The target is holo-[acyl-carrier-protein] synthase from Helicobacter: MIEIGIDLVAIARFESFIQKFGEKGLLKFLNPQEITFIKTAQNAAGFWAAKEACSKALKCGISKELGFHDILISKSPKGAPLLTLKDEKMLYFNVSYLSLSISHDSGFAIAAVVANFNN

The starting binder is an antibody Fv: VH: EVQLVESGGGLVQPGRSLRLSCTASGFTFSDYWMSWVRQAPGKGLEWVAEILTEDIDYHTEYAESVKGRFTISRDDSKSIVYLQMNSLRTEDTALYYCTREPDSGLDLDPSLHFYFDVWGKGTTVTVSS VL: DIQMTQSPSSVSASVGDRVTITCRASQSIYLDLNWYQQKPGKAPKLLIYAADNLESGVPSRFSGSGSGTDFTLTISSLQPEDFASYFCQQHYSYPYTFGGGTKVEME

The predicted pose of the binder on its target:
């Protein structure tokens, strides 16, 4: 079974957020390792959209069941963003793999997440 | 009532170790970020360390002056924050306060702000030969 | 590290006086400046957060202003209980740093 989630967010929202709260604000929705990939507000907006899209693909939204820190973003050797969950959440939601794409244009970041579930 | 009570201070010789405890009550301890702030006699305030919550794997940050010597930790089941202080130096002599940050939740609202809203009375650490 | 320069280091004043304390950050901290009051032998107490927001229970004679690098705490009409030390603190980035303090004392 396959499910999809999509999220769209204004980059300017994250420009203001980063200017006001810096690294500490990013820790509210990113793990420390993920912050190392953030060079711009566009990057942060993309990661936010990715985590929101993931929660929509899993049909739960960001909640106690699935928090921002349960969703893990990394990069492939060629720099492509990858997304997974903490091991216990992969089991809880019965997910086999997750696929992520992030794009940006005209002041917005968009992310799509496809979830494939175990039988 | 929200309270923070520090303990474990005392007189120790340079190079020795000491562990401070901060017992919290009156709030959901596991939801709050916690810090230690110190004040040397007749001096200003210096932030020492902070520990975050379980959802971010209890991430820690340290002032450069204590990094590698001090370890902050917490036990959510007992509502206690610890500060393990190793290799103590005379410049570590201070009144040590436990503080918390309000649980603001995660909302990208521009009104989100950070501050130390509750302080304990502190515990005195004196490092002297 | 963000350095917080607070002035003056002390103020001699009388009840009823207007007292102004300034705090300057070595780089922009936007609005992430807090003010604390500390009476002798007591823990610091939060007065103002995010530059100009009064904490609950703080008298309206206290006010804060500023943004970026320059910030001000004002006591419009000094009261006897206001003789204390005052500290600014940036909460924008690690390590969090405090100003050197301003002691407000009776003339």
């Amino acid at each position: 079974m396959i499910e999809i989630g999509i999220d769209l967010v204004a980059i300017a929202r994250f420009e203001s957020f980063i200017q006001k709260f810096g690294e500490k604000g990013l820790l509210k929705f990113l793990n420390p390792q993920e912050i190392t990939f953030i060079k711009t507000a566009q990057n942060a907006a993309g990661f936010w959209a990715a985590k929101e899209a993931c929660s929509k693909a899993l049909k739960c939204g960001i909640s106690k069941e699935l928090g921002f820190h349960d969703i893990l973003i990394s990069k492939s050797p060629k720099g492509a963003p990858l997304l997974t969950l903490k091991d216990e959440k992969m089991l809880y939601f019965n997910v086999s793999y997750l696929s992520l794409s992030i794009s940006h244009d005209s002041g917005f970041a968009i992310a799509a997440v496809v979830a494939n579930f175990n039988n | 009532e929200v309270q923070l009570v520090e303990s474990g201070g005392g007189l120790v010789q340079p190079g020795r170790s000491l562990r401070l405890s901060c017992t919290a009550s009156g709030f959901t301890f596991s939801d709050y970020w916690m810090s230690w702030v110190r004040q040397a006699p007749g001096k200003g305030l210096e932030w020492v360390a902070e520990i975050l919550t379980e959802d971010i794997d209890y991430h820690t940050e340290y002032a450069e002056s204590v990094k590698g010597r001090f370890t902050i930790s917490r036990d959510d089941s007992k509502s206690i924050v610890y500060l393990q202080m190793n290799s103590l130096r005379t410049e570590d002599t201070a009144l040590y306060y436990c503080t918390r940050e309000p649980d603001s939740g995660l909302d990208l609202d521009p009104s989100l702000h950070f501050y130390f809203d509750v302080w304990g009375k502190g515990t005195t650490v004196t490092v002297s030969s | 590290d963000i350095q917080m320069t607070q002035s003056p280091s002390s103020v001699s004043a009388s009840v009823g006086d207007r007292v102004t304390i300034t705090c300057r950050a070595s780089q922009s901290i936007y609005l992430d400046l807090n003010w604390y009051q500390q009476k002798p032998g007591k823990a610091p107490k939060l007065l103002i957060y995010a530059a100009d927001n009064l904490e609950s229970g703080v008298p309206s004679r206290f006010s804060g202003s500023g943004s970026g690098t320059d910030f001000t705490l004002t006591i419009s009409s000094l009261q006897p209980e206001d003789f204390a030390s005052y500290f600014c603190q940036q909460h924008y980035s690690y390590p969090y740093t405090f100003g050197g303090g301003t002691k407000v004392e009776m003339e």

The site is mostly helical. The target offers an aromatic patch of Phe14, Phe17, Phe21 and Trp48, a turn at Gly22, and lysines at 20, 24 and 28, with Pro32, His69 and Lys86 also within the antibody's reach. Numbering is sequential along each chain, and antibody residues are marked heavy-chain or light-chain.

Each mutant is compared with its parent, the best design so far. All structures and effects here come from a predictive model, and real binding may differ.

## Heavy-chain 56, 104 and 108

Three heavy-chain mutations come together: Ile56 to Met, Ser104 to Asp and Leu108 to Ile. Ile56 rests against target Leu27, Pro32 and His69, Ser104 grazes Lys28, and Leu108 lies on Phe14, Phe17 and Trp48.

This mutant is predicted to be a compromised binder and is dropped. It cannot be placed reliably on the target, and no single mutation can be blamed.

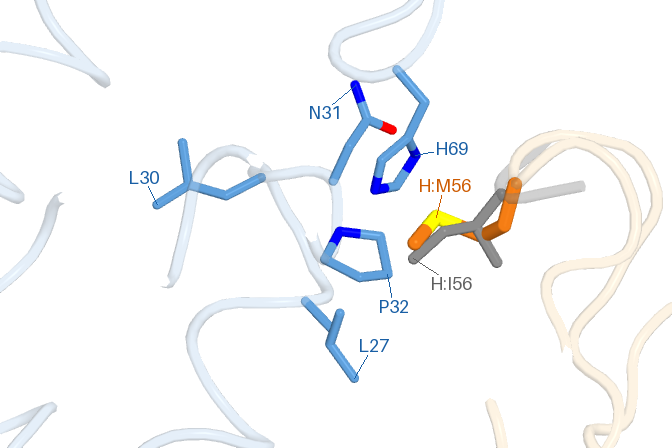
Heavy-chain Ile56 to Met near target Leu27, Pro32 and His69, with the old side chain gray, the new one orange and the target blue. The close-ups each come from a single predicted structure, whose polar contacts are dashed; the discussion ignores those that don't recur across predictions.

## Light-chain Tyr92 to Leu

Light-chain Tyr92, in CDR-L3, covers target Gly22. Mutating it to Leu hurts computed binding, so the parent stays. The new geometry is uncertain, but a flat ring may cover the exposed backbone of a glycine better than a branched side chain does.

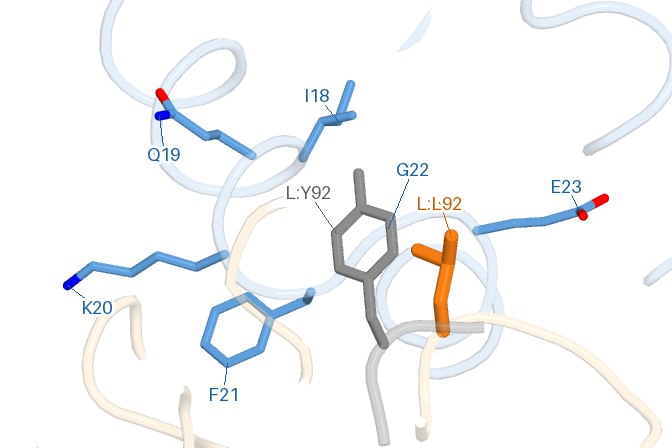
Light-chain Tyr92 to Leu beside target Ile18 through Glu23.

## Heavy-chain Ser104 to Arg

Heavy-chain Ser104, in CDR-H3, only brushes target Lys28. Put simply, Arg here is expected to make the antibody stick less tightly, and it is not kept. No dependable structure emerges. Repulsion from the lysine is conceivable, though the mutant containing Asp here also lost ground.

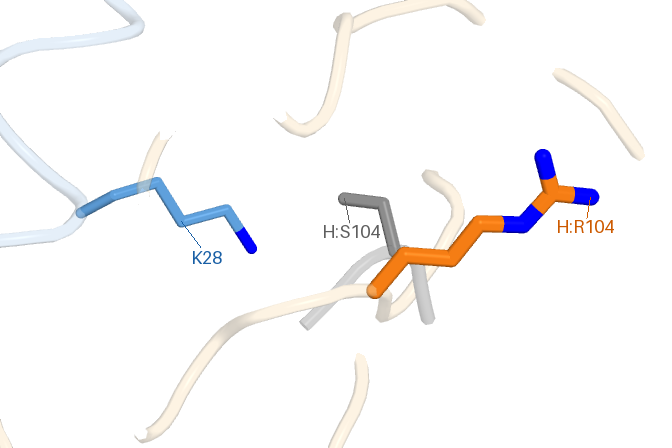
Heavy-chain Ser104 to Arg beside target Lys28.

## Heavy-chain Ile56 to Thr

Consider heavy-chain Ile56 to Thr, at the CDR-H2 contact with target Leu27, Pro32 and His69. It weakens predicted binding, and Ile stays. Without a trustworthy pose, I can only suggest that the smaller, more polar Thr gives up useful hydrophobic packing.

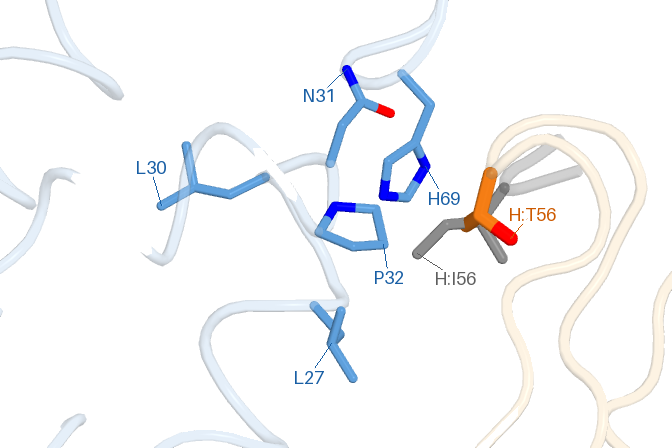
Heavy-chain Ile56 to Thr near target Leu27, Pro32 and His69.

## Light-chain Asp32 to Gln

Light-chain Asp32, in CDR-L1, scarcely reaches target Lys20 and Phe21. The Gln mutant behaves in the model as a greatly improved binder and becomes the parent.

Gln lies against both residues and hydrogen-bonds to the Lys20 backbone. Its extra length probably closes the gap, and its amide can donate a hydrogen bond, which a charged carboxylate cannot.

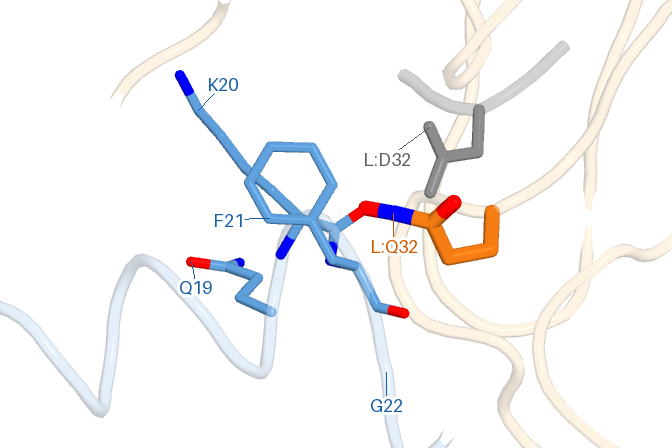
Light-chain Asp32 to Gln beside target Lys20 and Phe21.

## Heavy-chain 108 with light-chain 30 and 31

This mutant combines heavy-chain Leu108 to Trp with light-chain Tyr30 to Leu and Leu31 to Thr. In the parent, the first sits among target Arg13, Phe14, Phe17 and Trp48, the second leans on Gln19, and the third grazes it.

Together they hurt predicted binding and are discarded. Trp keeps target Phe17 and Trp48 but trades Arg13 and Phe14 for Phe29, while heavy-chain Leu106 loses Lys28 and Phe68. Light-chain Leu30 still meets Gln19, and Thr31 skims Lys20. Either chain could be responsible.

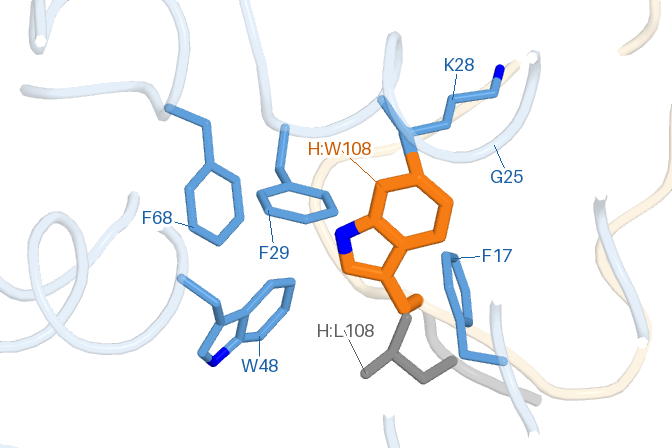
Heavy-chain Leu108 to Trp near target Phe17, Phe29 and Trp48, with the parent laid onto the new pose.

## Heavy-chain Leu108 to Trp

Now heavy-chain Leu108 to Trp is made alone, on the same aromatic patch. The antibody is expected to stick about as before, so Leu stays.

Trp holds target Phe17 and Trp48 but loses Arg13 and Phe14, so its bulk seems to buy nothing. The previous loss therefore probably involved the light-chain mutations, alone or in combination with Trp.

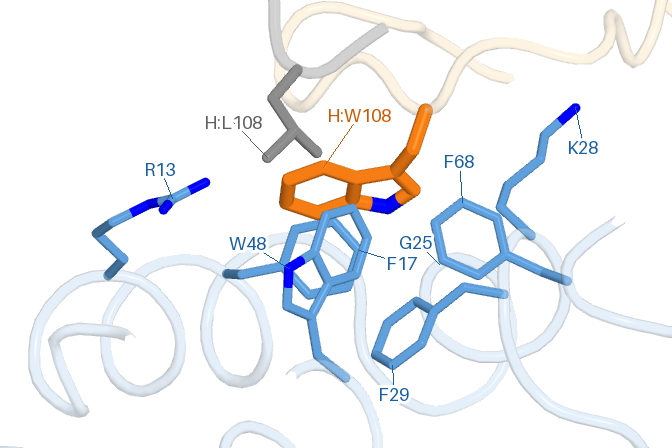
Heavy-chain Leu108 to Trp near target Arg13, Phe17 and Trp48, with the parent superimposed on the new pose.

## Light-chain Tyr96 to Leu

Let's turn to light-chain Tyr96, which lies against target Lys24 and hydrogen-bonds to it. Mutation to Leu helps predicted binding and is carried forward.

Leu hardly reaches the lysine, but light-chain Tyr94 now contacts it. With heavy-chain acids available to pair with Lys24, the hydrogen bond may be dispensable, and a smaller residue may let the loop settle.

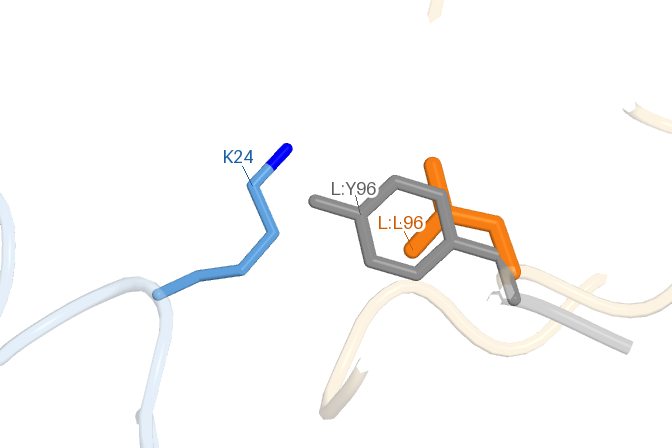
Light-chain Tyr96 to Leu beside target Lys24.

## Heavy-chain Glu101 to Asp

Heavy-chain Glu101 forms a salt bridge with target Lys24. The Asp mutant is modelled as equivalent to the parent and is not adopted. The bridge survives, suggesting that either length of acid can serve.

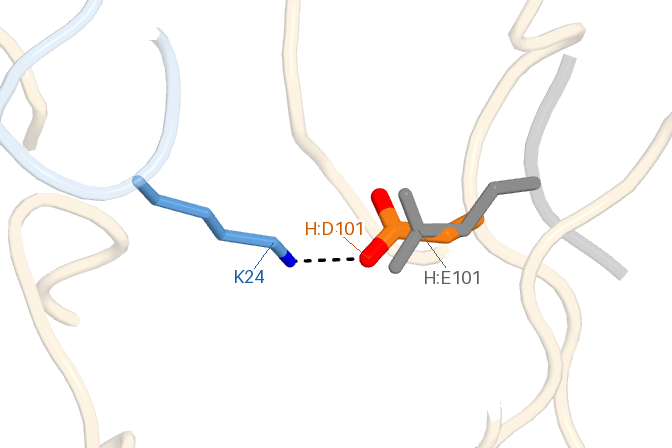
Heavy-chain Glu101 to Asp beside target Lys24.

## Heavy-chain 104 and 110 with light-chain 92

Heavy-chain Ser104 to Asn and Pro110 to Gly accompany light-chain Tyr92 to Trp. The Ser brushes target Lys28, the Pro has no consistent contact, and the Tyr covers Gly22.

The combination helps computed binding and becomes the parent. Trp spans target Ile18 and Gly22, and its backbone hydrogen-bonds to those of Glu23 and Lys24. Asn finds no lasting partner and Gly only grazes Phe21, but heavy-chain Leu106 gains Phe17 and Trp48. The larger ring and a more flexible CDR-H3 are both plausible causes, and this mutant cannot separate them.

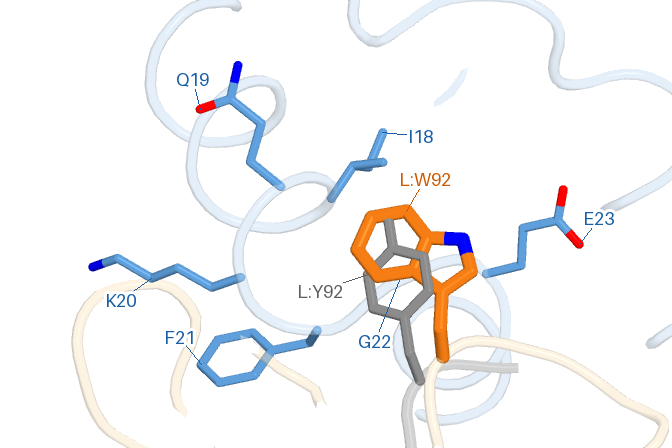
Light-chain Tyr92 to Trp beside target Ile18, Gly22 and Glu23.

## Light-chain His91 to Met

Light-chain His91 also touches and hydrogen-bonds to target Lys24. With Met here the antibody is predicted to stick more tightly, and the mutation is kept.

Met makes only glancing contact with the lysine. Elsewhere, the heavy-chain Asn104 backbone gains a hydrogen bond to target Lys28, while some packing on Lys28 and Lys20 disappears. These contacts do not clearly explain the gain.

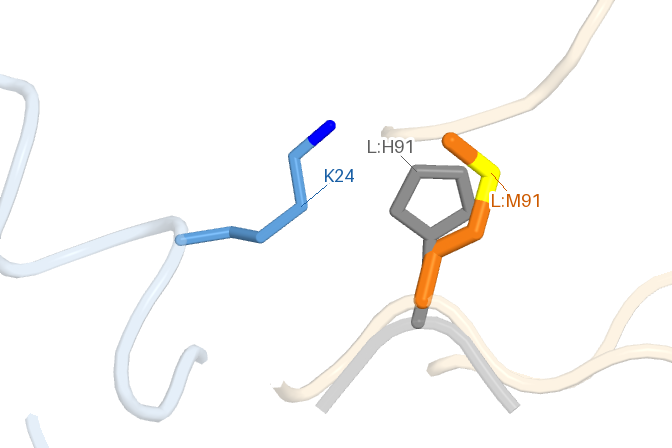
Light-chain His91 to Met beside target Lys24.

## Heavy-chain 55 and 108 with light-chain 92

Take heavy-chain Asp55 to Leu and Leu108 to Val, with light-chain Trp92 to Tyr. The Asp hydrogen-bonds to target His69, the Leu sits on the aromatic patch and Arg13, and the Trp covers Phe21 and Gly22.

The set weakens modelled binding and is dropped. Heavy-chain Leu55 touches His69 without the hydrogen bond, and Val108 no longer reaches Arg13. Light-chain Tyr92 packs broadly and keeps the backbone bonds, so I suspect the heavy-chain mutations, though neither is isolated.

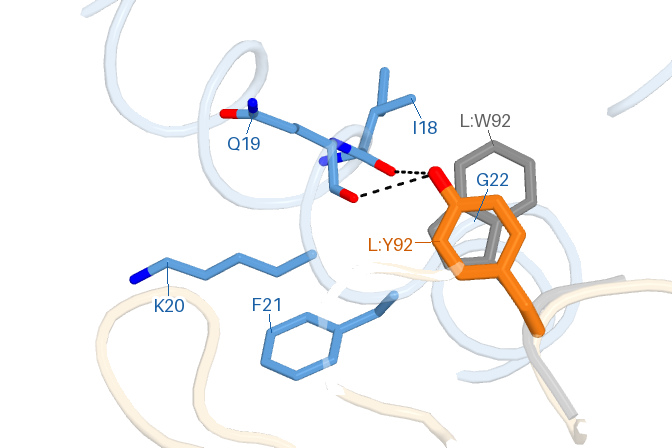
Light-chain Trp92 to Tyr beside target Ile18 through Gly22.

## Light-chain Asp52 to Ser

Light-chain Asp52, in CDR-L2, makes no persistent target contact. The Ser mutant is predicted to bind like the parent, which is retained. Ser finds no partner either, probably because the position lies outside the interface.

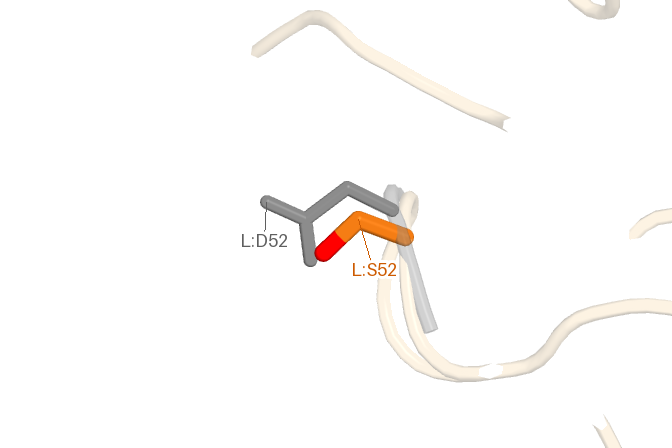
Light-chain Asp52 to Ser, with no target residue close enough to draw.

## Heavy-chain Ser111 to Asp

Heavy-chain Ser111 just skims target Phe21. Mutation to Asp neither helps nor hurts computed binding, so Ser stays. Asp touches the ring just as lightly, and its charge apparently has nothing to pair with.

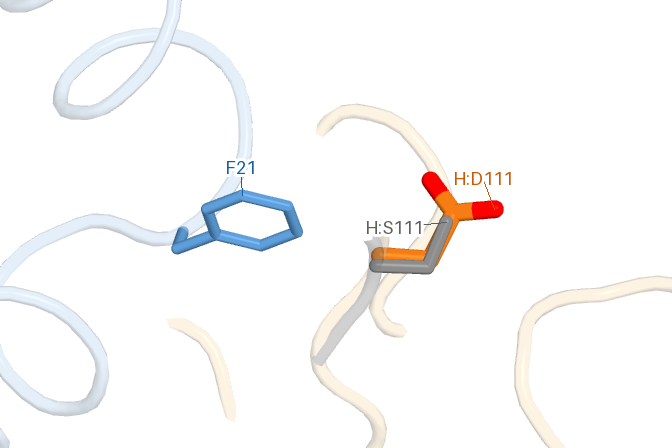
Heavy-chain Ser111 to Asp beside target Phe21.

## What the target wants

The best design carries heavy-chain Ser104 to Asn and Pro110 to Gly, with light-chain Asp32 to Gln, His91 to Met, Tyr92 to Trp and Tyr96 to Leu. It is predicted to bind far better than the start, through a confidently modelled interface: VH: EVQLVESGGGLVQPGRSLRLSCTASGFTFSDYWMSWVRQAPGKGLEWVAEILTEDIDYHTEYAESVKGRFTISRDDSKSIVYLQMNSLRTEDTALYYCTREPDNGLDLDGSLHFYFDVWGKGTTVTVSS VL: DIQMTQSPSSVSASVGDRVTITCRASQSIYLQLNWYQQKPGKAPKLLIYAADNLESGVPSRFSGSGSGTDFTLTISSLQPEDFASYFCQQMWSYPLTFGGGTKVEME

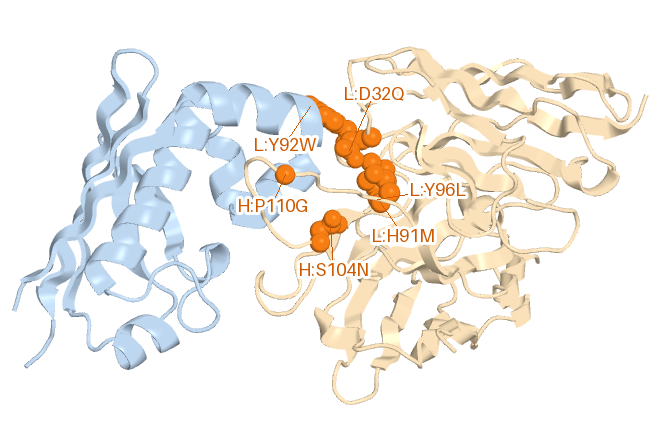
The whole final complex, with the target pale blue, the binder pale orange and the mutated side chains as orange spheres.

The predictions favor hydrophobic side chains on the target's aromatic patch, supplied here by heavy-chain Leu106, Leu108 and Leu112, with no benefit from Trp at 108. Along the target backbone from Gln19 to Lys24, they favor a hydrogen-bond donor at light-chain 32, where Gln gives the largest gain, and an aromatic ring at light-chain 92.

Target Lys24 appears best served by acids at heavy-chain 50 and 101, with nonpolar Met and Leu at light-chain 91 and 96 in place of hydrogen-bonding rings. The favored design also pairs heavy-chain Asp55, Asp57 and Asp109 with target His69, Lys86 and Arg13, respectively, and keeps heavy-chain Ile56 against Pro32 and His69. The predictions argue against Thr at heavy-chain 56, Arg at heavy-chain 104 and Leu at light-chain 92.